The site on this MoaD/ThiS family protein posed a mixed chemical problem: exposed phenylalanines shared a surface with several arginines, an asparagine and an aspartate. A binder had to cover the greasy rings without leaving the charged and polar groups stranded, cut off from water and lacking partners.

The target sequence was: MDRKEDGAAASAPSLADVVVLIPSGLRRFTGQAGSVDVQAETVGQALRLISDQYPLLRTQMFAGDQQLRRFINVFLNSKDIRFLQQEQTPLRPQDVITILPAIAGG

The starting binder, a 117-residue nanobody, was: QVQLQESGGGLVQPGGSLRLSCAASGSITSNNEVGWYRQAPGKQREPVAISLSIDFLLYAEPVKGRFTISRDNAQNKVYLQMNSLKPEDTAVYYCWLLDVITERDSWGQGTQVTVSS

Modelled complex:
């Protein structure tokens, strides 16, 4: 059965089942979970969903104005989202988001 | 606030090379991410290469294998070696530094790179 899709709908993000990998240094804030499954349209939405589920993780990842802390690096399938569309980067099914906090010296 | 000043831009033919330099007014340390962004006319500023640490380097796909970011700790300088230049590399290139402790960044004034036959 051949079916043509509406071309205008192709520009909108759609929900995707993705996994968010939690680095070892942050797992004490997710109850030992090394990964969290979420359904989201964009990277930013996925990050906010896990922060709602894990409030202690939220305080490590976000400033008080709900902006992602600048020392938190976020990768989509091994590519830093700064080279993509930042938090607006659309997700596809089976995408992998990796959170990597910078290690501050001092 | 760290001050940044770029140099080394210019006009070069396709296939040529340039080395950009960025002088920082203070020490570049492990608390800093550093990088290069570029902006072509009519386009948004985009990252080209980012050094998350001395050993963790990220590149935009169009420049992988052609551009290399590096630092010189003794001179507080950041470099971008650009090889095999293409007309689509034409842009103003900006040096960037983030202090991960204060979460503040600094930008240079930009240096023009023009790749034209």
């Amino acid at each position: 059965m051949d079916r043509k899709e509406d071309g205008a709908a192709a520009s909108a993000p759609s929900l995707a089942d993705v996994v968010v990998l939690i680095p070892s240094g942050l797992r004490r804030f997710t109850g030992q979970a090394g990964s969290v499954d979420v359904q989201a349209e964009t990277v930013g939405q996925a990050l906010r969903l896990i922060s709602d589920q894990y409030p202690l993780l939220r305080t490590q990842m976000f400033a008080g104005d709900q902006q992602l802390r600048r020392f938190i690096n976020v990768f989509l399938n091994s590519k830093d989202i700064r080279f993509l569309q930042q938090e607006q980067t659309p997700l596809r099914p089976q995408d992998v988001i990796t959170i990597l906090p910078a290690i501050a010296g001092g | 606030q760290v001050q940044l000043q770029e140099s080394g831009g210019g006009l070069v033919q396709p296939g040529g090379s340039l080395r950009l330099s960025c002088a920082a007014s203070g020490s570049i340390t492990s608390n800093n991410e550093v990088g290069w962004y570029r902006q072509a006319p009519g386009k948004q500023r985009e990252p080209v290469a980012i050094s998350l640490s001395i050993d963790f380097l990220l590149y935009a796909e169009p420049v992988k294998g052609r551009f290399t970011i590096s630092r010189d700790n003794a001179q507080n300088k950041v470099y971008l070696q650009m090889n095999s230049l293409k007309p689509e590399d034409t842009a103003v290139y900006y040096c960037w530094l983030l202090d991960v402790i204060t979460e503040r960044d600094s930008w240079g004034q930009g240096t023009q790179v023009t790749v034209s036959s």

Numbering here runs sequentially along each chain and follows no antibody scheme. All structures were predicted, and every effect on binding was computed from those models rather than measured.

In the starting model, binder P47, I50, L58 and A60 gathered around target F83, with L58 also reaching target F75 and D80. Binder E33, E103 and D105 formed salt bridges with target R82, R69 and R70, respectively. Each step edited the working design, meaning the best one found up to that point.

## Step 1: S53T

S53T, in CDR2, scored above the starting sequence and became the working design. Neither serine nor threonine held a consistent contact with the target, and binder N31 lost its hydrogen bond to the backbone of target G105. The branched threonine may have steadied the loop, but the contacts did not explain the gain.

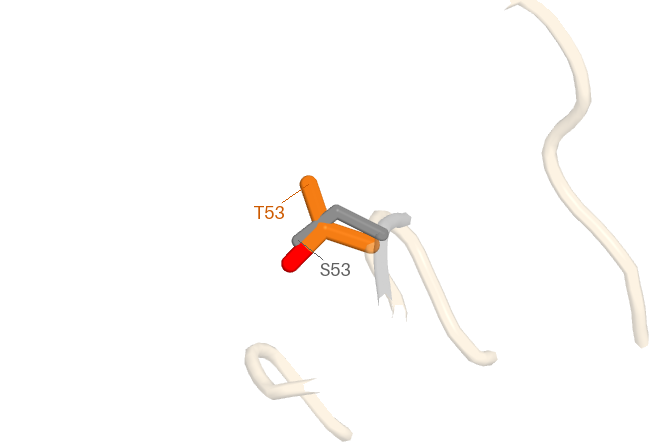
S53T is shown with no target residue near enough to draw; close-ups use gray for the old side chain, orange for the new and blue for target residues. These views use one predicted model apiece and draw its polar contacts as dashes; the text goes by what most predictions agree on, which may be fewer bonds.

## Step 2: E103Y

E103Y, in CDR3, was expected to hurt binding badly and was dropped. The glutamate had paired with target R69, hydrogen-bonded to the backbone of R70 and rested against R70 and F71. With tyrosine, the binder could not be placed reliably. A bulky, neutral ring was probably a poor substitute for a carboxylate among these arginines.

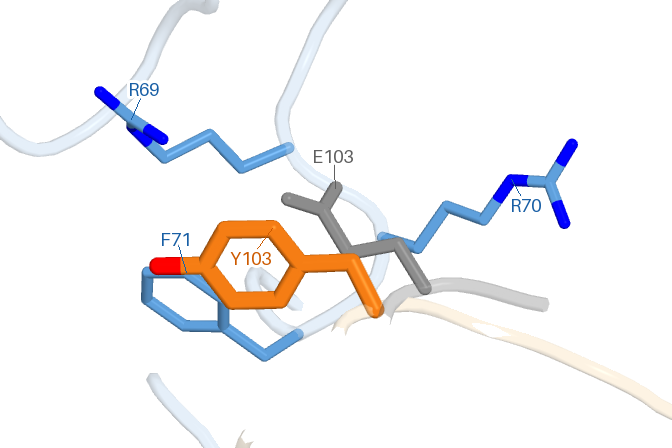
E103Y is shown with target R69, R70 and F71.

## Step 3: N31D, L98N and D105E

Combining N31D in CDR1 with L98N and D105E in CDR3 scored far below the working design. The binder adopted a different pose, in which D31 just grazed target G64. E105 kept the salt bridge to target R70, but N98 lost the leucine's packing against that arginine. Losing this nonpolar contact was a plausible cause, although no single edit could be blamed.

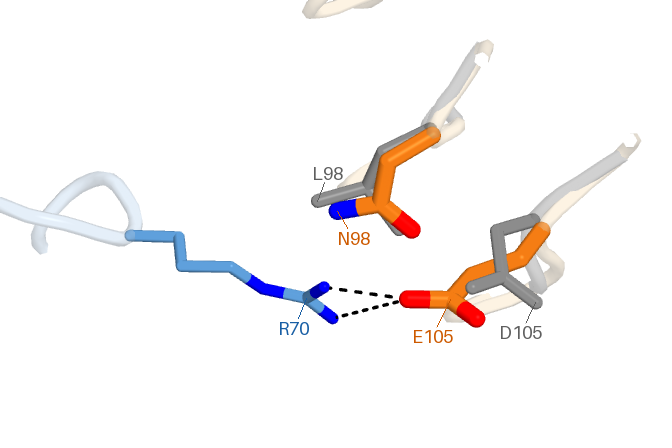
D105E and L98N are shown near target R70, with the old binder laid onto the new pose.

## Step 4: I50R

The CDR2 edit I50R also landed far below the working design. Isoleucine had lain against target R82 and F83, whereas the arginine variant gave no dependable complex. The likely trouble was a long, positively charged side chain placed beside another arginine, where a compact hydrophobe had been covering a ring.

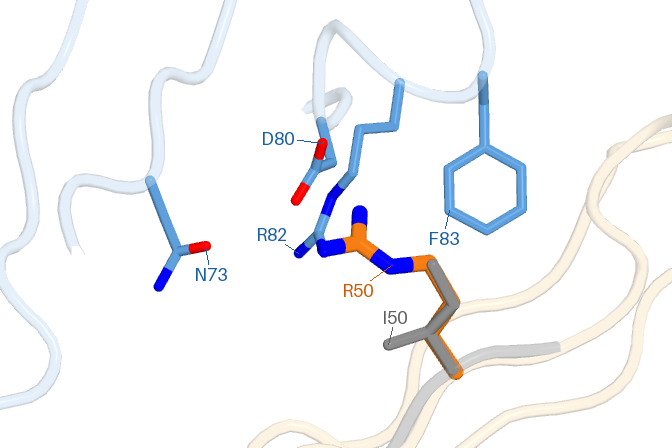
I50R is overlaid on the earlier pose, with target N73, D80, R82 and F83.

## Step 5: L58V, Y59N and D105L

A large loss was predicted for L58V and Y59N in CDR2 together with D105L in CDR3. Binder L58 had contacted target F75, D80 and F83, binder Y59 had skimmed F83, and D105 had paired with target R70. The variant's binding mode was uncertain. Shortening the leucine or removing the charge could each have mattered, and this step did not separate them.

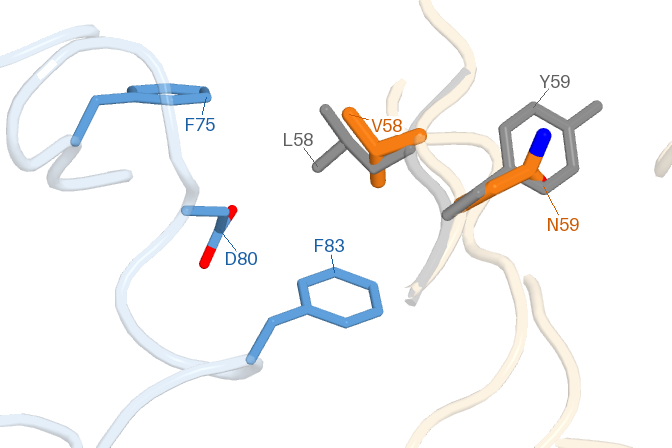
L58V and Y59N are overlaid on the earlier pose, with target F75, D80 and F83.

## Step 6: L98N, R104T and D105E

Three CDR3 edits, L98N, R104T and D105E, together scored far below the working design. Binder L98 and D105 had both engaged target R70, while R104 had no regular partner. No trustworthy placement emerged for the variant. L98N and D105E had also appeared in step 3, which cast suspicion on the pair without singling out either.

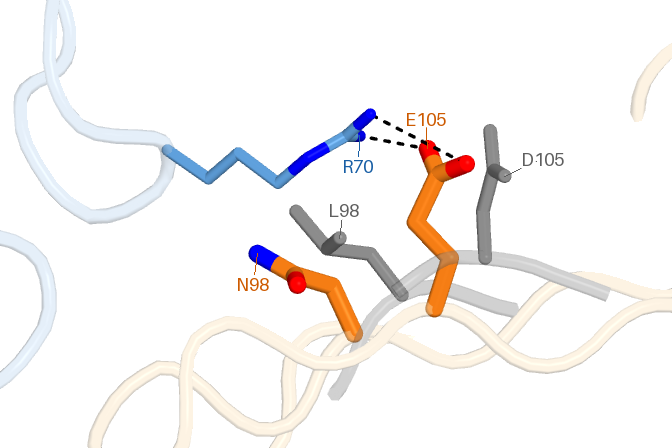
D105E and L98N are shown beside target R70.

## Step 7: L52I

L52I, in CDR2, scored about level with the working design and was not kept. Leucine had packed against target N73, while isoleucine only brushed N73, F75, D80 and R82. Moving the branch point while preserving size and hydrophobicity seemed to be an even trade.

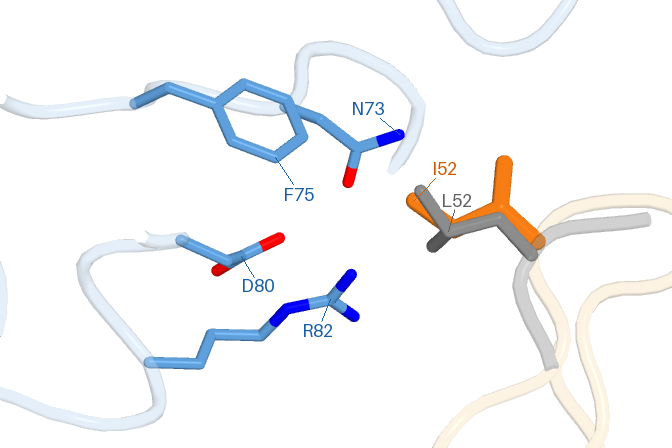
L52I is shown among target N73, F75, D80 and R82.

## Step 8: R104E

The CDR3 charge reversal R104E was expected neither to help nor to hurt, so arginine stayed. Neither side chain engaged the target consistently. Extra negative charge might seem attractive against an arginine-rich site, but it apparently bought nothing at a position without a partner.

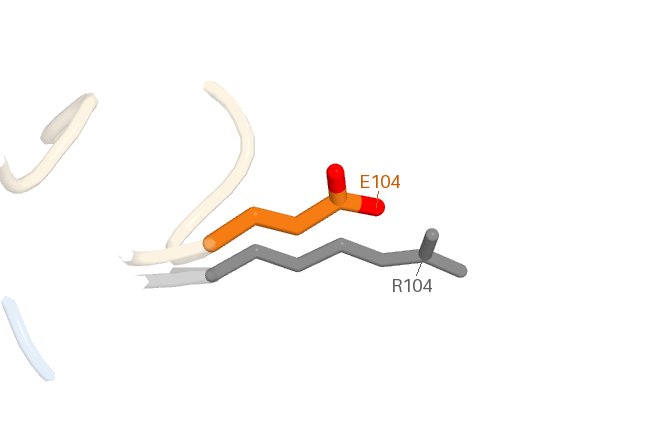
R104E is shown with no target residue close enough to draw.

## Step 9: E33Q

E33Q, in CDR1, was expected to help and was carried forward. Going into this step, the glutamate held a salt bridge with target R82, though its initial hydrogen bond to target N73 was no longer seen. Glutamine hydrogen-bonded to both. An amide can donate as well as accept hydrogen bonds and costs less to remove from water than a carboxylate, which may have outweighed the lost charge pair.

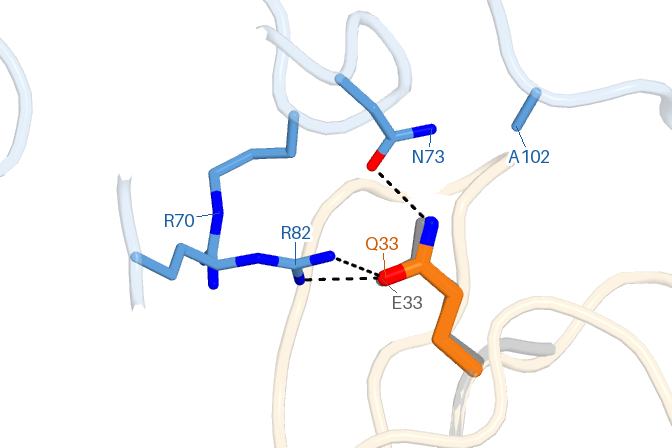
E33Q is shown with target R70, N73, R82 and A102.

## Step 10: L52K

With L52K in CDR2, the binder scored far below the new working design. The leucine had been making only light contact with target N73, F75 and R82, yet the lysine variant found no convincing position. As in step 4, positive charge close to target R82 was a likely cause.

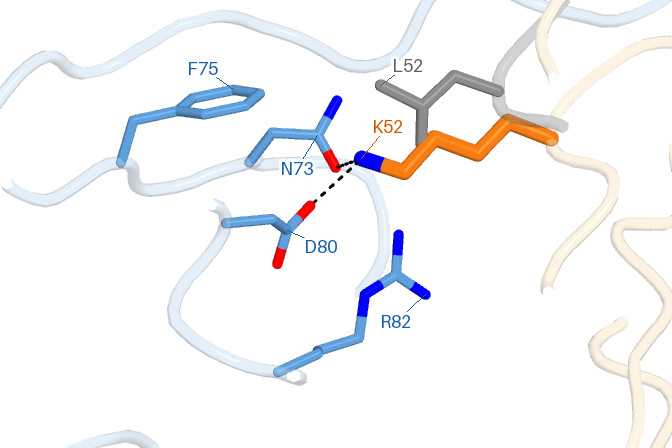
L52K is shown with target N73, F75, D80 and R82.

## Step 11: S30L, D55A and V100L

S30L in CDR1, D55A in CDR2 and V100L in CDR3 jointly scored above the working design, and all three were kept. Binder L30 lightly reached target G105 and G106, where serine had made no lasting contact. Position 55 had no regular partner before or after. Binder V100 had met target F71 and A102, and its leucine replacement retained only F71. The added hydrophobic surface may have helped, but the contacts offered no clear explanation, and no one edit could take the credit.

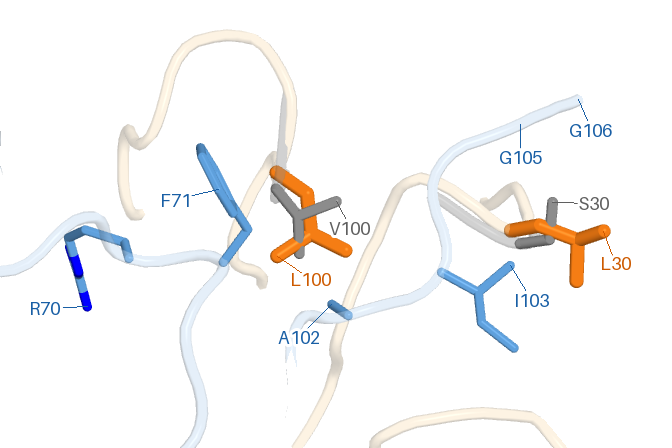
V100L and S30L are shown with target R70, F71, A102, I103, G105 and G106.

## Step 12: L58Y

L58Y, in CDR2, was expected to hurt severely. Leucine had fitted against target F75, D80 and F83, and with tyrosine the complex could no longer be modelled with confidence. Although an aromatic ring can look like a natural partner for two phenylalanines, this one was probably too large or rigid for the space.

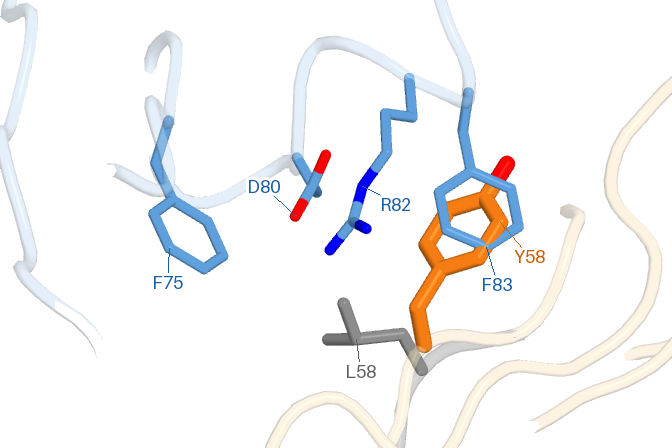
L58Y is overlaid on the earlier pose, with target F75, D80, R82 and F83.

## Step 13: L30Y, L58Y and E103S

One edit in each CDR, L30Y, L58Y and E103S, left the binder scoring far below the working design. Its position on the target was unresolved. Binder L30 had only skimmed the target's terminal glycines, but E103 had engaged target R69, R70 and F71, including a salt bridge that serine could not make. Because L58Y alone had already caused a large drop, the cost of the other two edits remained unknown.

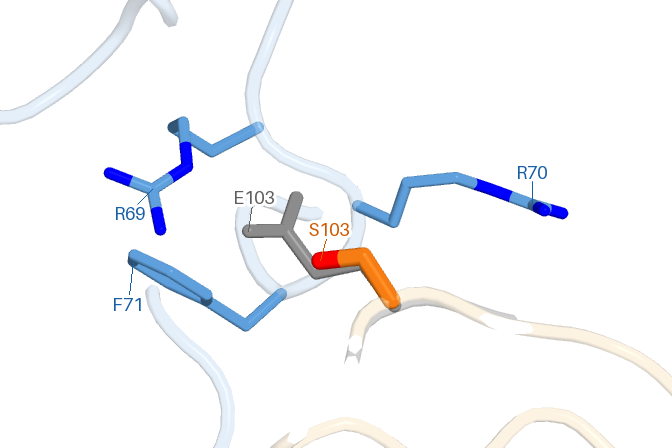
E103S is overlaid on the earlier pose, with target R69, R70 and F71.

## Step 14: L30R, F56E and L58I

L30R in CDR1, with F56E and L58I in CDR2, was expected to do substantial harm. Binder R30 lost the faint contact with the target's tail, and E56 gave up the phenylalanine's packing against target F75 and target L100. Binder I58 still met target D80 and F83 but missed F75. Elsewhere, binder Q33 lost its hydrogen bond to target N73, and E103 its packing against target R69. Uncovering F75 at two positions plausibly contributed, though the edits were not tested separately.

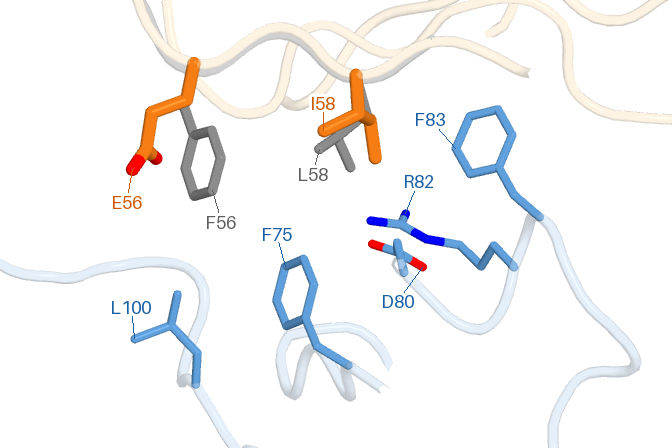
L58I and F56E are shown with target F75, D80, R82, F83 and L100.

## Step 15: L52T

L52T, in CDR2, scored below the working design, though less drastically than lysine had. In the current model, leucine sat against target N73, whereas threonine managed only a glancing contact with target R82. Taken with the neutral isoleucine result, this suggested a preference for a nonpolar side chain of about leucine's size.

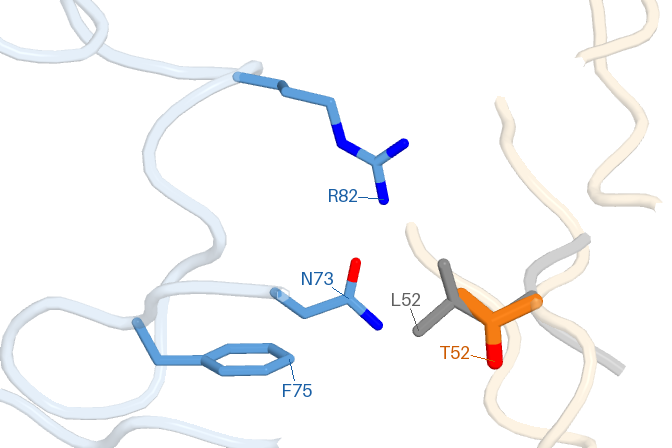
L52T is shown with target N73, F75 and R82.

## Step 16: L98W

The CDR3 edit L98W scored far below the working design. Leucine had leaned against target R70, and the tryptophan variant yielded no reliable arrangement. Tryptophan often stacks well on arginine, so a lack of room was a reasonable guess here.

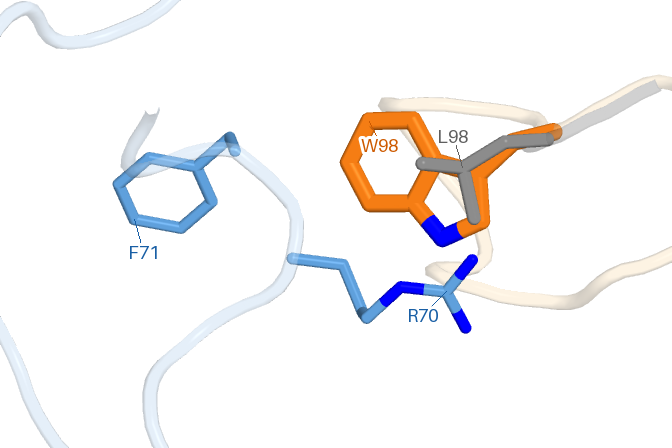
L98W is shown with target R70 and F71.

## The resulting design

The best design came from step 11 and scored far above the start. It carried S30L, E33Q, S53T, D55A and V100L, and its interface was predicted with confidence.

Its sequence was: QVQLQESGGGLVQPGGSLRLSCAASGSITLNNQVGWYRQAPGKQREPVAISLTIAFLLYAEPVKGRFTISRDNAQNKVYLQMNSLKPEDTAVYYCWLLDLITERDSWGQGTQVTVSS

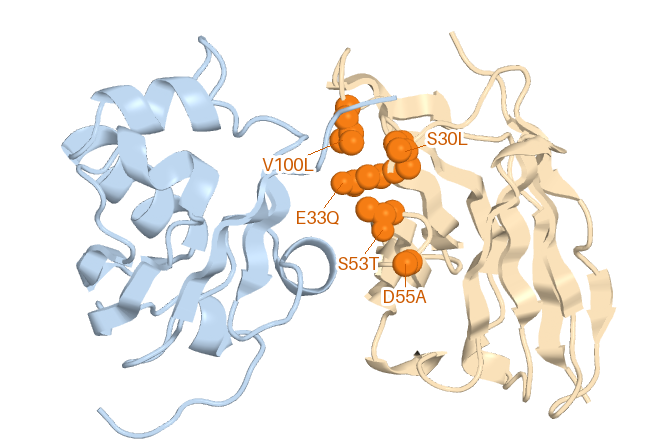
The whole final complex is shown with the target in pale blue, the binder in pale orange and side chains that differ from the start as orange spheres.

The predictions favored a closely fitted hydrophobic cover over the target's phenylalanines. Binder P47, I50, L58 and A60 surrounded target F83, binder F56 and L58 covered target F75, and binder L100 met target F71. Leucine or isoleucine suited binder position 52, next to target N73.

For the polar groups, the favored design used specific partners. Binder E103 and D105 paired with target R69 and R70, with binder L98 lying against R70, and framework E61 formed a salt bridge with target K79, although that position was never varied. At binder position 33, a neutral amide bridging target N73 and R82 was preferred to an acid.

The changes to avoid, as far as the models showed, were positive charge at binder positions 50 and 52, a small polar residue at 52, large aromatics at 58 and 98, and trading the glutamate at 103 for a bulky neutral ring.